Reshaping an antibody Fv against an archaeal PH domain-containing protein

The surface covered by the antibody was a mostly helical face of its target, an archaeal PH domain-containing protein. Leucines and tyrosines from two stretches of the sequence formed a hydrophobic patch there, bordered by charged side chains and a short loop. All structures and outcomes described here were computed predictions, and none was tested by experiment.

Target sequence: MKFTLTKKDIFALNQKIKEHTCFRNEQSLDFALSYARRTENWIKALAYAVRAINLDHVFEDGNKRTTALLIKSYIEYEGYEAYKDKVVKLVADIATNRIKSIKRIEEKIKNVIK

Starting antibody: VH: EVQLVQSGAEVKKPGSSVKVSCKASGGTFSGASISWVRQAPGQGLEWMGAILVKVGRTNYAQKFQGRVTITADESTSTAYMELSSLRSEDTAVYYCARFIYFGDDPQYWGQGTLVTVSS VL: NFMLTQPHSVSESPGKTVTISCTRSSGRAIASNVQWYQQRPGSAPTTVIYERDKRASGVPDRFSGSIDSSSNSASLTISGLKTEDEADYYCQSLFFFFLLAVFGGGTKLTVL

Backbone model:
């Protein structure tokens, strides 16, 4: 299934998390979404968005929490269940260890699925 | 407190359009998603689509894609649903509803608007 | 095909407990953001349960919601049934981020 989320969807999610936030690096999100739309693998598509938001600080504030909710929401949309605590830990691990590999991020996303 | 008040009942001919309004009072309108749900006589609830008011994003159920248009006007705190090319099977009560993501009390349904489509 | 399946009808005696199931199609896990609505004849729906297991304001604590991952289902449980609980009940999965809602077909509860 193709990645269906837009930049506006991700911005709206961040605004609900942190009122009055704005883009810090909108172009990184634009690049990530362009790559996300080119694959039929939704986990890989999600990994592009996750990397951009979490490592490139797409937003002024709330990047980690936005990333966590995006992951959980997309997994549930695809019909799976996520371990909430593992999603939070995954987001923290990517940021702390600056994990840039899409393949590694995919593997981590797969590991939060019940 | 938060209320959703819809426009009155309408009688329409096949092939025409109807535009139902949903005015919100109380609470914040711009942070809401407003959904439209219909219910044909003796039938269940059927989701038609929604609008995310702040950014103007819409999504429509595939069944209604191309016939339904959902809009919002922040200045009047009013959402609208327009359904075109009406048929007799479009006879239903049309509800607006405000769904609040992230733990707010989601008890916000409009009173419903009966739209009757008959020759 | 994303569908939510509910029993068409359930009945039970006053004072007893009833459980209404809501199952996602195609063996997929039901999402955690599940609402339950009550609708009496001639009236708009009202929210009973939101976000899986939270009661809406004014709803008695004999109404409870849950999700069972092993059966891919959500449940509405009504204990201490009263005649005023007789209504239609709808489950809903809400995917706010995708601006998408899916309703179950509805369950008619009869209290005999």
């Amino acid at each position: 299934m193709k990645f269906t989320l837009t930049k506006k969807d991700i911005f709206a999610l961040n605004q609900k998390i942190k009122e009055h936030t704005c883009f810090r690096n909108e172009q990184s999100l634009d690049f990530a979404l362009s790559y996300a739309r080119r694959t039929e693998n939704w986990i890989k598509a999600l990994a592009y968005a996750v990397r951009a938001i979490n490592l490139d600080h797409v937003f002024e504030d709330g990047n980690k929490r936005t990333t966590a909710l995006l992951i959980k929401s997309y997994i549930e949309y695809e019909g799976y269940e996520a371990y909430k605590d593992k999603v939070v830990k995954l987001v923290a691990d990517i940021a702390t260890n600056r994990i840039k590999s899409i393949k590694r991020i995919e593997e981590k996303i797969k590991n939060v699925i019940k | 407190e938060v209320q959703l008040v819809q426009s009155g009942a309408e009688v329409k001919k096949p092939g025409s359009s109807v535009k139902v309004s949903c005015k919100a009072s109380g609470g914040t309108f711009s942070g809401a998603s407003i959904s439209w749900v219909r219910q044909a006589p003796g039938q269940g609830l059927e989701w038609m689509g929604a609008i995310l008011v702040k950014v103007g994003r819409t999504n429509y159920a595939q069944k209604f894609q191309g016939r339904v248009t959902i809009t919002a006007d922040e200045s009047t705190s009013t959402a609208y649903m327009e359904l075109s090319s009406l048929r007799s099977e479009d006879t239903a009560v049309y509800y607006c509803a405000r769904f609040i993501y992230f733990g707010d009390d989601p008890q916000y349904w409009g009173q419903g608007t009966l739209v009757t489509v008959s020759s | 095909n994303f569908m939510l399946t509910q029993p068409h009808s359930v009945s039970e005696s006053p004072g007893k407990t009833v459980t209404i199931s809501c199952t996602r199609s195609s063996g997929r896990a039901i999402a955690s953001n599940v609402q339950w609505y009550q609708q009496r004849p001639g009236s708009a729906p009202t929210t009973v349960i939101y976000e899986r297991d939270k009661r809406a304001s004014g709803v008695p604590d004999r109404f409870s919601g849950s999700i069972d991952s092993s059966s891919n289902s959500a449940s509405l449980t009504i204990s201490g049934l009263k005649t005023e609980d007789e209504a239609d009940y709808y489950c809903q999965s809400l995917f706010f981020f995708f601006l998408l809602a899916v309703f179950g077909g509805g369950t008619k509860l009869t209290v005999l």

Numbering ran sequentially along each chain, without an antibody numbering scheme. Antibody residues are labelled heavy or light, and all others belong to the target. Each candidate was built from, and compared with, the best design so far, called the incumbent.

The first candidate carried light Ala29→Ser in CDR-L1. The alanine made a backbone-to-backbone hydrogen bond with target Gly79 and rested against Tyr80. This candidate was expected to be a weaker binder and was set aside. It could not be placed reliably on the target, so there were no contacts to explain the loss.

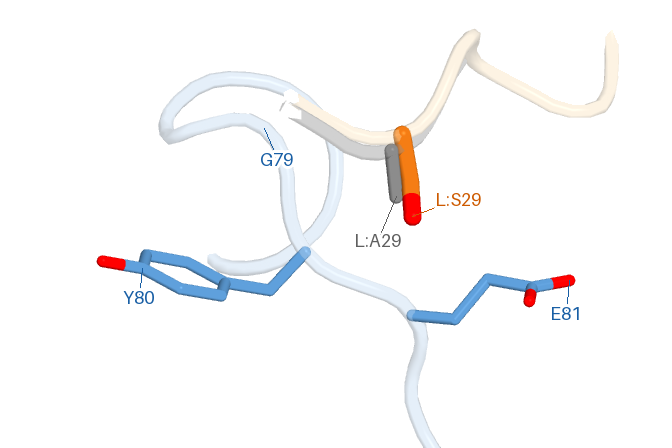
Light Ala29→Ser beside target Gly79, Tyr80 and Glu81, with the old side chain in gray, the new one in orange and target residues in blue. These views use one predicted model apiece and draw its polar contacts as dashes; the text follows the consensus of the predictions, so the two can differ.

Light Phe97→Leu changed a CDR-L3 residue that lay among target Leu5, Asp9, Ile10, Leu13, Leu70 and Ser73. The result was expected to be a much stronger binder and became the incumbent. The leucine touched target Leu5, Leu13, Ser73 and Tyr74. Elsewhere, light Arg28 reached Tyr80 and light Phe95 reached Glu76, while light Ser32 lost its hydrogen bonds to Lys72 and Glu76. A branched aliphatic side chain probably fitted this hydrophobic site better than a broad, rigid ring.

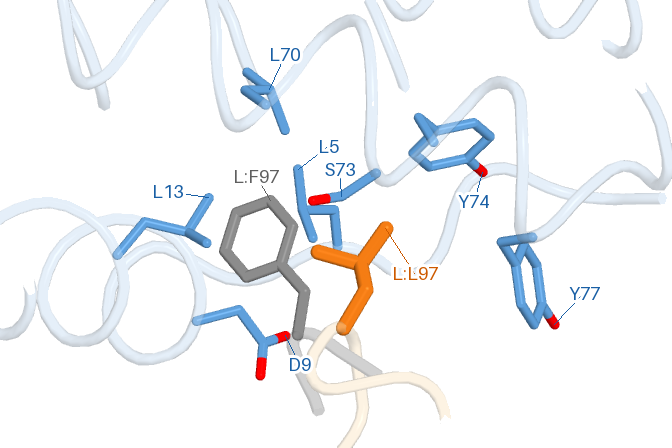
Light Phe97→Leu among target Leu5, Leu13, Leu70, Ser73 and Tyr74.

The next candidate combined heavy Arg57→Thr/light Arg28→Glu/light Phe98→Leu/light Leu100→His. Heavy Arg57 formed a salt bridge with target Asp9, and light Arg28 bonded to the Glu78 backbone while lying along Gly79 and Tyr80. Light Phe98 touched Thr4, Leu5 and Tyr77, and light Leu100 also met Tyr77. A much weaker binder was expected, and the incumbent stayed. No dependable binding arrangement emerged. Removing a salt bridge, placing an acid near target Glu78 and thinning the cover over Tyr77 could each have contributed.

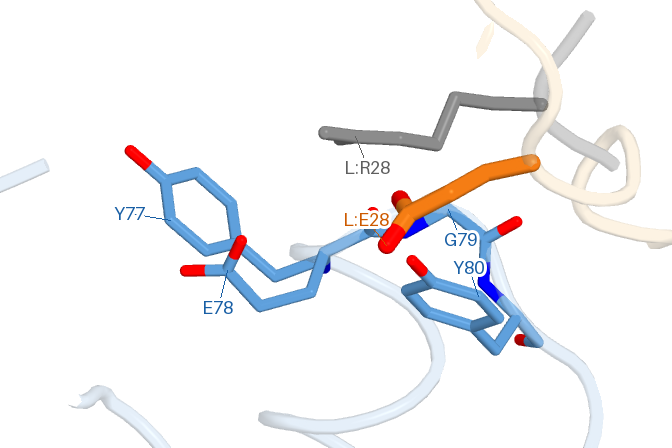
Light Arg28→Glu near target Tyr77, Glu78, Gly79 and Tyr80, with the candidate superimposed on the earlier design's pose.

Light Ala29→Ser then returned, now alongside light Leu97. In this incumbent the alanine's contact was its backbone hydrogen bond to target Gly79. The candidate was expected to bind about equally well and was not adopted. Serine kept the same bond, which needs no particular side chain. The effect of this change apparently depended on the rest of the interface.

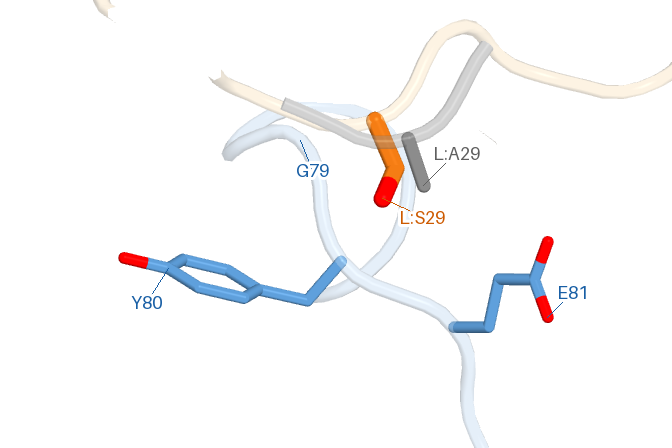
Light Ala29→Ser next to target Gly79, Tyr80 and Glu81.

In CDR-H2, heavy Lys54→Trp replaced a lysine that only grazed target Gln15 and Glu19. The tryptophan version was expected to be a weaker binder, so lysine remained. The ring settled against Gln15, while light Arg28 lost touch with Tyr80. A flexible positive side chain may have suited this polar, acidic edge better than a bulky aromatic one.

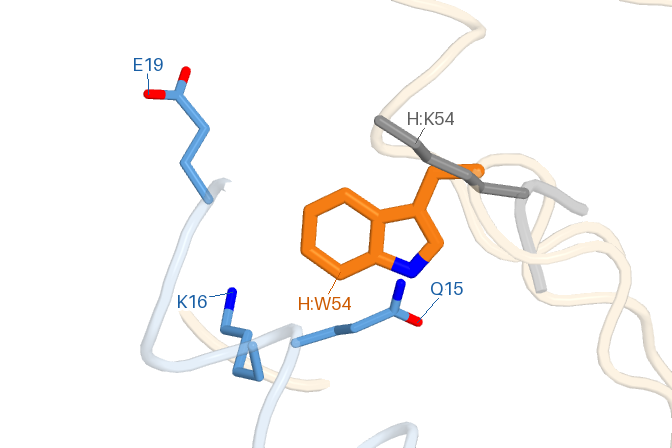
Heavy Lys54→Trp beside target Gln15, Lys16 and Glu19.

Heavy Val55→Ile/light Phe95→Thr/light Phe98→Val/light Leu100→Asn came next. The valine just brushed target Gln15. The three light-chain residues all met Tyr77, with light Phe95 also touching Glu76 and light Phe98 touching Thr4 and Leu5. This combination was expected to be a far weaker binder and was dropped. Its position on the target was uncertain. Shrinking the hydrophobic side chains around Tyr77 was a plausible cause, although no single change could be blamed.

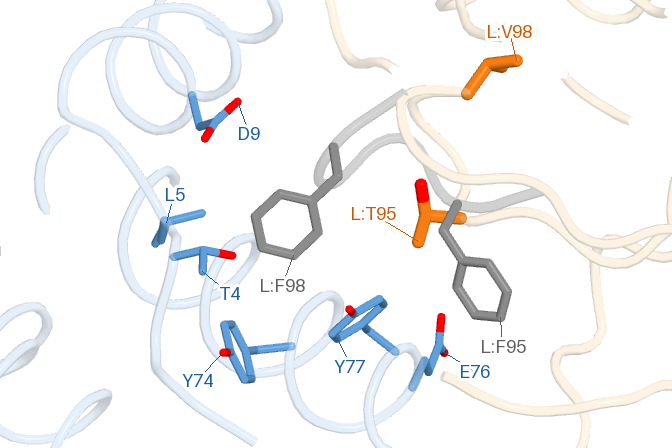
Light Phe98→Val/light Phe95→Thr near target Leu5, Tyr74, Glu76 and Tyr77, with the candidate superimposed on the earlier design's pose.

Another candidate carried heavy Val55→Ile/heavy Gly56→Asp/heavy Tyr101→Trp/light Ala29→Ser. Beforehand, the valine skimmed target Gln15, the glycine and tyrosine had no persistent target contact, and the alanine bonded to the Gly79 backbone. It was expected to be a stronger binder, and all four changes passed into the new incumbent.

The backbones of heavy Ile55 and heavy Asp56 now hydrogen-bonded to target Lys8, and the isoleucine lay against Phe11 and Ala12. Light Ser29 kept the Gly79 bond and touched Tyr80, whereas heavy Trp101 found no lasting partner on the target. Light Ser32 regained its bonds to Glu76 and light Phe96 reached Lys16, though light Phe95 left Glu76. Closer seating of CDR-H2 was a reasonable explanation, but the gain belonged to the set as a whole.

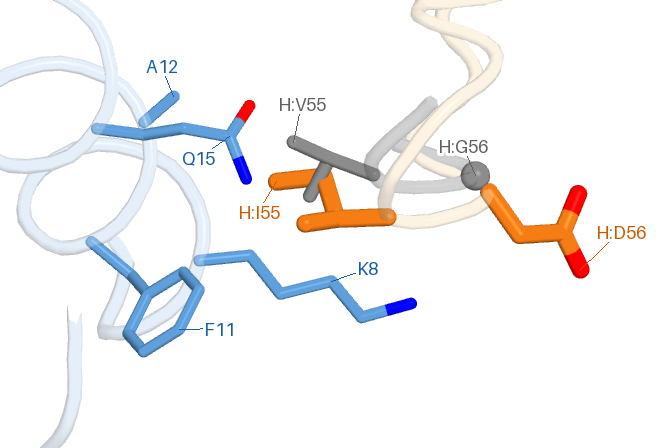
Heavy Val55→Ile/heavy Gly56→Asp beside target Lys8, Phe11, Ala12 and Gln15.

Light Phe96→Pro replaced a CDR-L3 ring that spanned target Ala12, Leu13 and Lys16. The expectation was a weaker binder, and the incumbent held. Proline made no sustained contact with the target. Several heavy-chain contacts rearranged, and light Leu97 lost Tyr74. The missing ring probably mattered, and proline's constrained backbone may also have disturbed the loop.

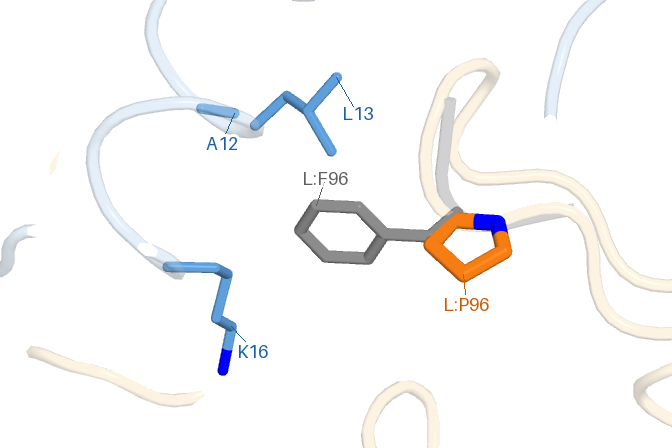
Light Phe96→Pro opposite target Ala12, Leu13 and Lys16.

Light Arg28→Lys altered the residue lying along target Gly79 and Tyr80. Expected binding was essentially unchanged, and arginine was retained. Lysine touched Gly79 and hydrogen-bonded to the Glu78 backbone, while heavy Lys54 lost a bond to the Glu19 backbone. Either long, positive side chain seemed able to serve beside this loop.

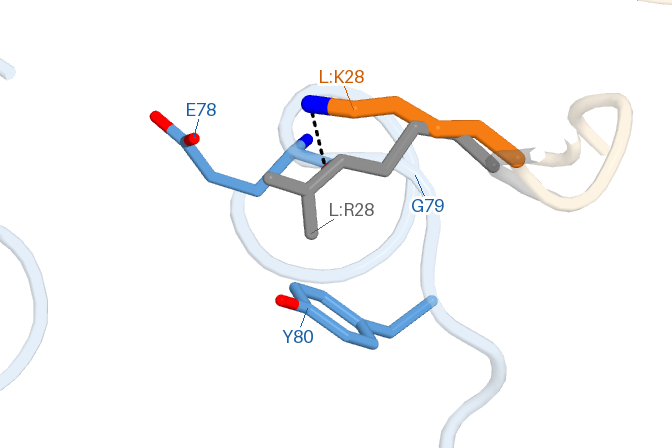
Light Arg28→Lys alongside target Glu78, Gly79 and Tyr80.

Heavy Ile55→Val restored the original residue where isoleucine touched target Phe11 and Ala12 and bonded through its backbone to Lys8. This candidate was expected to be neither a stronger nor a weaker binder, so isoleucine stayed. Valine kept only the Phe11 contact. The earlier four-change gain therefore seemed not to require isoleucine, despite its conspicuous contacts.

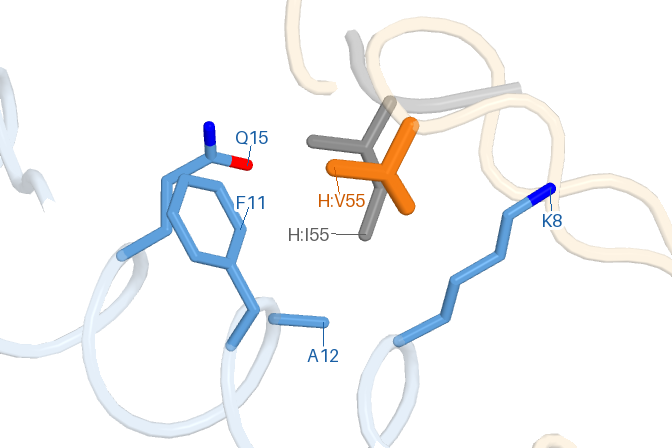
Heavy Ile55→Val near target Lys8, Phe11, Ala12 and Gln15.

Light Phe98→Ser changed the ring set against target Leu5, Tyr74 and Tyr77. The candidate was expected to be a much weaker binder and was discarded. No trustworthy placement was found for it. A small polar side chain presumably could not cover that leucine and tyrosine surface. Both earlier combinations that removed this ring had also fared badly, though their other changes clouded the comparison.

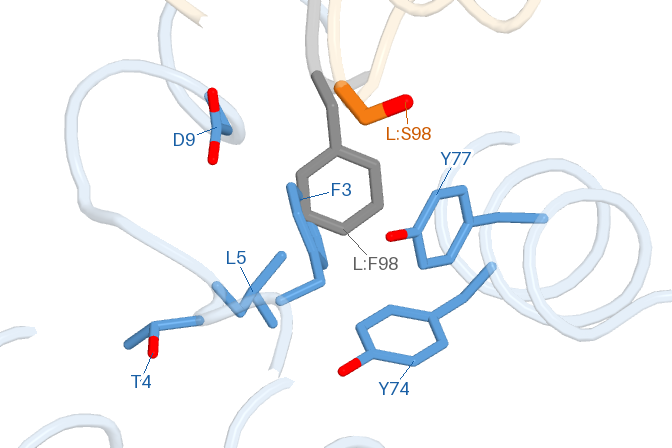
Light Phe98→Ser with target Leu5, Tyr74, Tyr77 and nearby residues.

With light Arg28→Gly, the position beside target Gly79 and Tyr80 was varied again. A weaker binder was expected, leaving the incumbent in place. Glycine scarcely reached Gly79, and light Ser32 lost its backbone bond to Glu76, although heavy Leu52 gained contact with Ala12. Taken with the lysine result, this suggested that length, positive charge or both were useful here. Glycine may also have loosened CDR-L1.

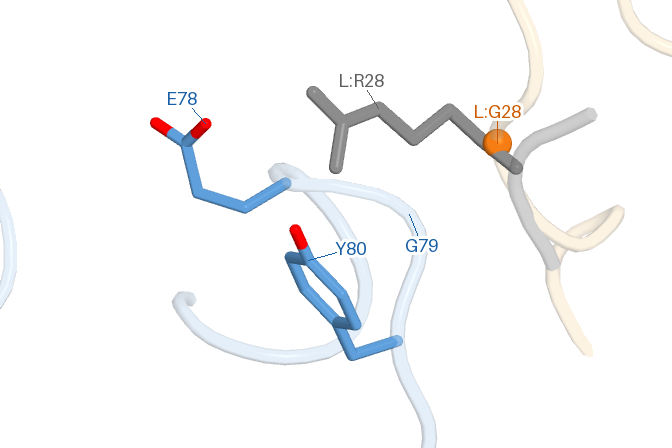
Light Arg28→Gly beside target Glu78, Gly79 and Tyr80.

Light Phe96→Ile revisited the ring over target Ala12, Leu13 and Lys16. It was expected to yield a weaker binder and was not kept. Isoleucine held Leu13 and Lys16 but missed Ala12. Among other shifts, light Leu97 lost Leu70 and light Arg28 lost Tyr80. Since proline had also fallen short, the site seemed to prefer the reach and flat face of phenylalanine to hydrophobicity alone.

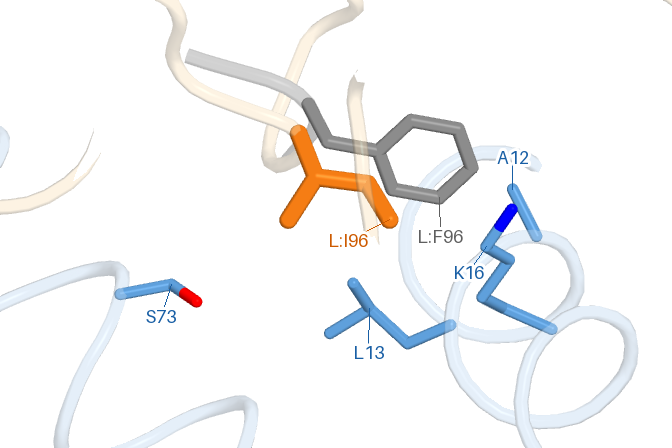
Light Phe96→Ile among target Ala12, Leu13, Lys16 and Ser73.

Light Ser32→Ala replaced a CDR-L1 serine that hydrogen-bonded to target Glu76 through both side chain and backbone. The candidate was expected to bind about as well as the incumbent, which was retained. Alanine had no stable target contact, and the heavy chain lost contacts with Glu19 and Leu69. The serine's bonds may have added little net benefit, as often happens when water can satisfy the same groups.

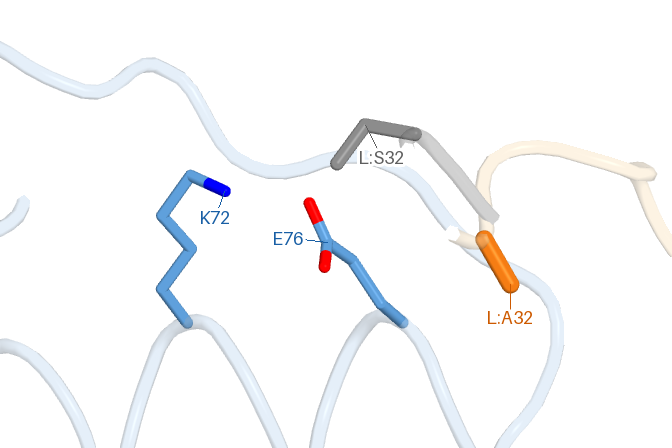
Light Ser32→Ala near target Lys72 and Glu76.

Light Leu97→Gly changed the residue seated among target Leu5, Leu13, Leu70, Ser73 and Tyr74. This one was expected to be a far weaker binder, and leucine stayed. Glycine held no steady contact and the antibody shifted, with light Phe96 leaving Ala12 and Leu13 for Leu5, Ser73 and Tyr74. The neighbouring ring appeared to move into the vacancy at the cost of its own site. Of the residues tried here, leucine seemed the best size, with phenylalanine too bulky and glycine too small.

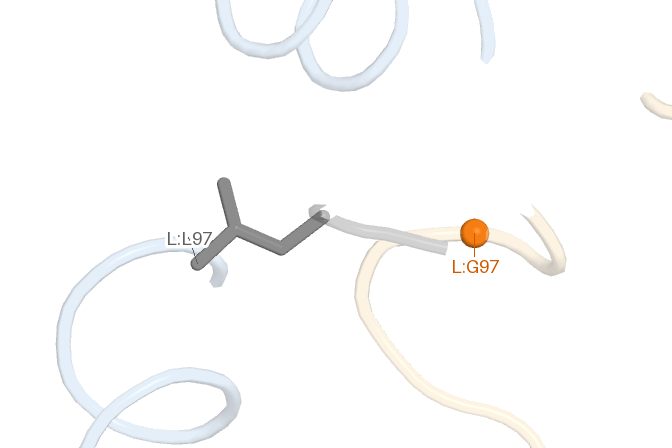
Light Leu97→Gly, with the earlier antibody superimposed on the new pose and no target residue near enough to be drawn.

Heavy Leu52→Phe changed a CDR-H2 residue in only glancing contact with target Ala12 and Gln15. The candidate was expected to be a stronger binder and became the incumbent. The ring lay against Ala12, Gln15 and Lys16. Heavy Lys54 gained a hydrogen bond to Gln15 and heavy Arg57 settled against Asp9 and Ala12, while light Arg28 lost Tyr80. The larger side chain probably filled a gap over the small alanine and helped seat the loop along the helix.

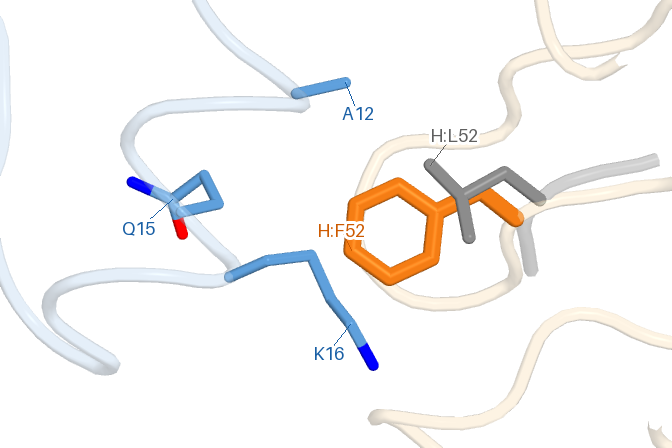
Heavy Leu52→Phe beside target Ala12, Gln15 and Lys16.

That candidate was the best overall, carrying heavy Leu52→Phe/heavy Val55→Ile/heavy Gly56→Asp/heavy Tyr101→Trp/light Ala29→Ser/light Phe97→Leu. It was expected to be a much stronger binder than the starting antibody, and its interface was predicted with confidence.

Final antibody: VH: EVQLVQSGAEVKKPGSSVKVSCKASGGTFSGASISWVRQAPGQGLEWMGAIFVKIDRTNYAQKFQGRVTITADESTSTAYMELSSLRSEDTAVYYCARFIWFGDDPQYWGQGTLVTVSS VL: NFMLTQPHSVSESPGKTVTISCTRSSGRSIASNVQWYQQRPGSAPTTVIYERDKRASGVPDRFSGSIDSSSNSASLTISGLKTEDEADYYCQSLFFLFLLAVFGGGTKLTVL

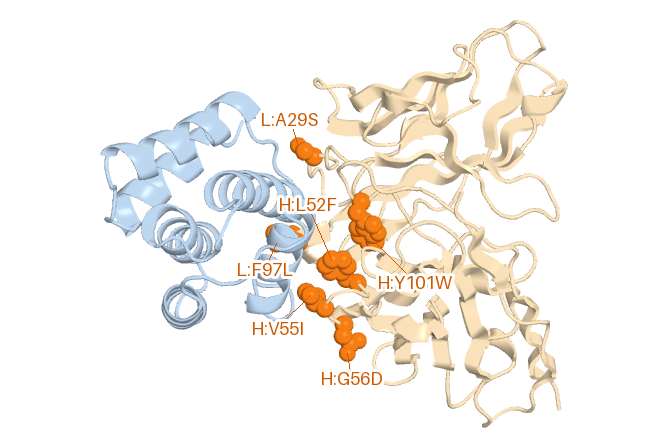
The whole final complex, with the target in pale blue, the antibody in pale orange and side chains that differ from the start as orange spheres.

The predictions favored a closely fitted hydrophobic CDR-L3 above all. That meant leucine at light 97 among target Leu5, Leu70, Ser73 and Tyr74, phenylalanine at light 98 against Tyr74 and Tyr77, and phenylalanine at light 96 across Ala12, Leu13 and Lys16. They also favored phenylalanine at heavy 52, over Ala12, Gln15 and Lys16. At the edges they preferred long, positive side chains: lysine at heavy 54 near Gln15 and Glu19, and arginine or lysine at light 28 near Glu78 and Gly79.

Heavy 55 tolerated valine or isoleucine, and light 32 serine or alanine. The separate worth of heavy Asp56, heavy Trp101 and the heavy Arg57 salt bridge to target Asp9 remained unresolved, and light Ser29 gave no gain alone. The predictions disfavored a ring or an empty space at light 97, loss of the rings at light 96 or light 98, tryptophan at heavy 54, glycine at light 28, and combinations that stripped hydrophobic cover from target Tyr77.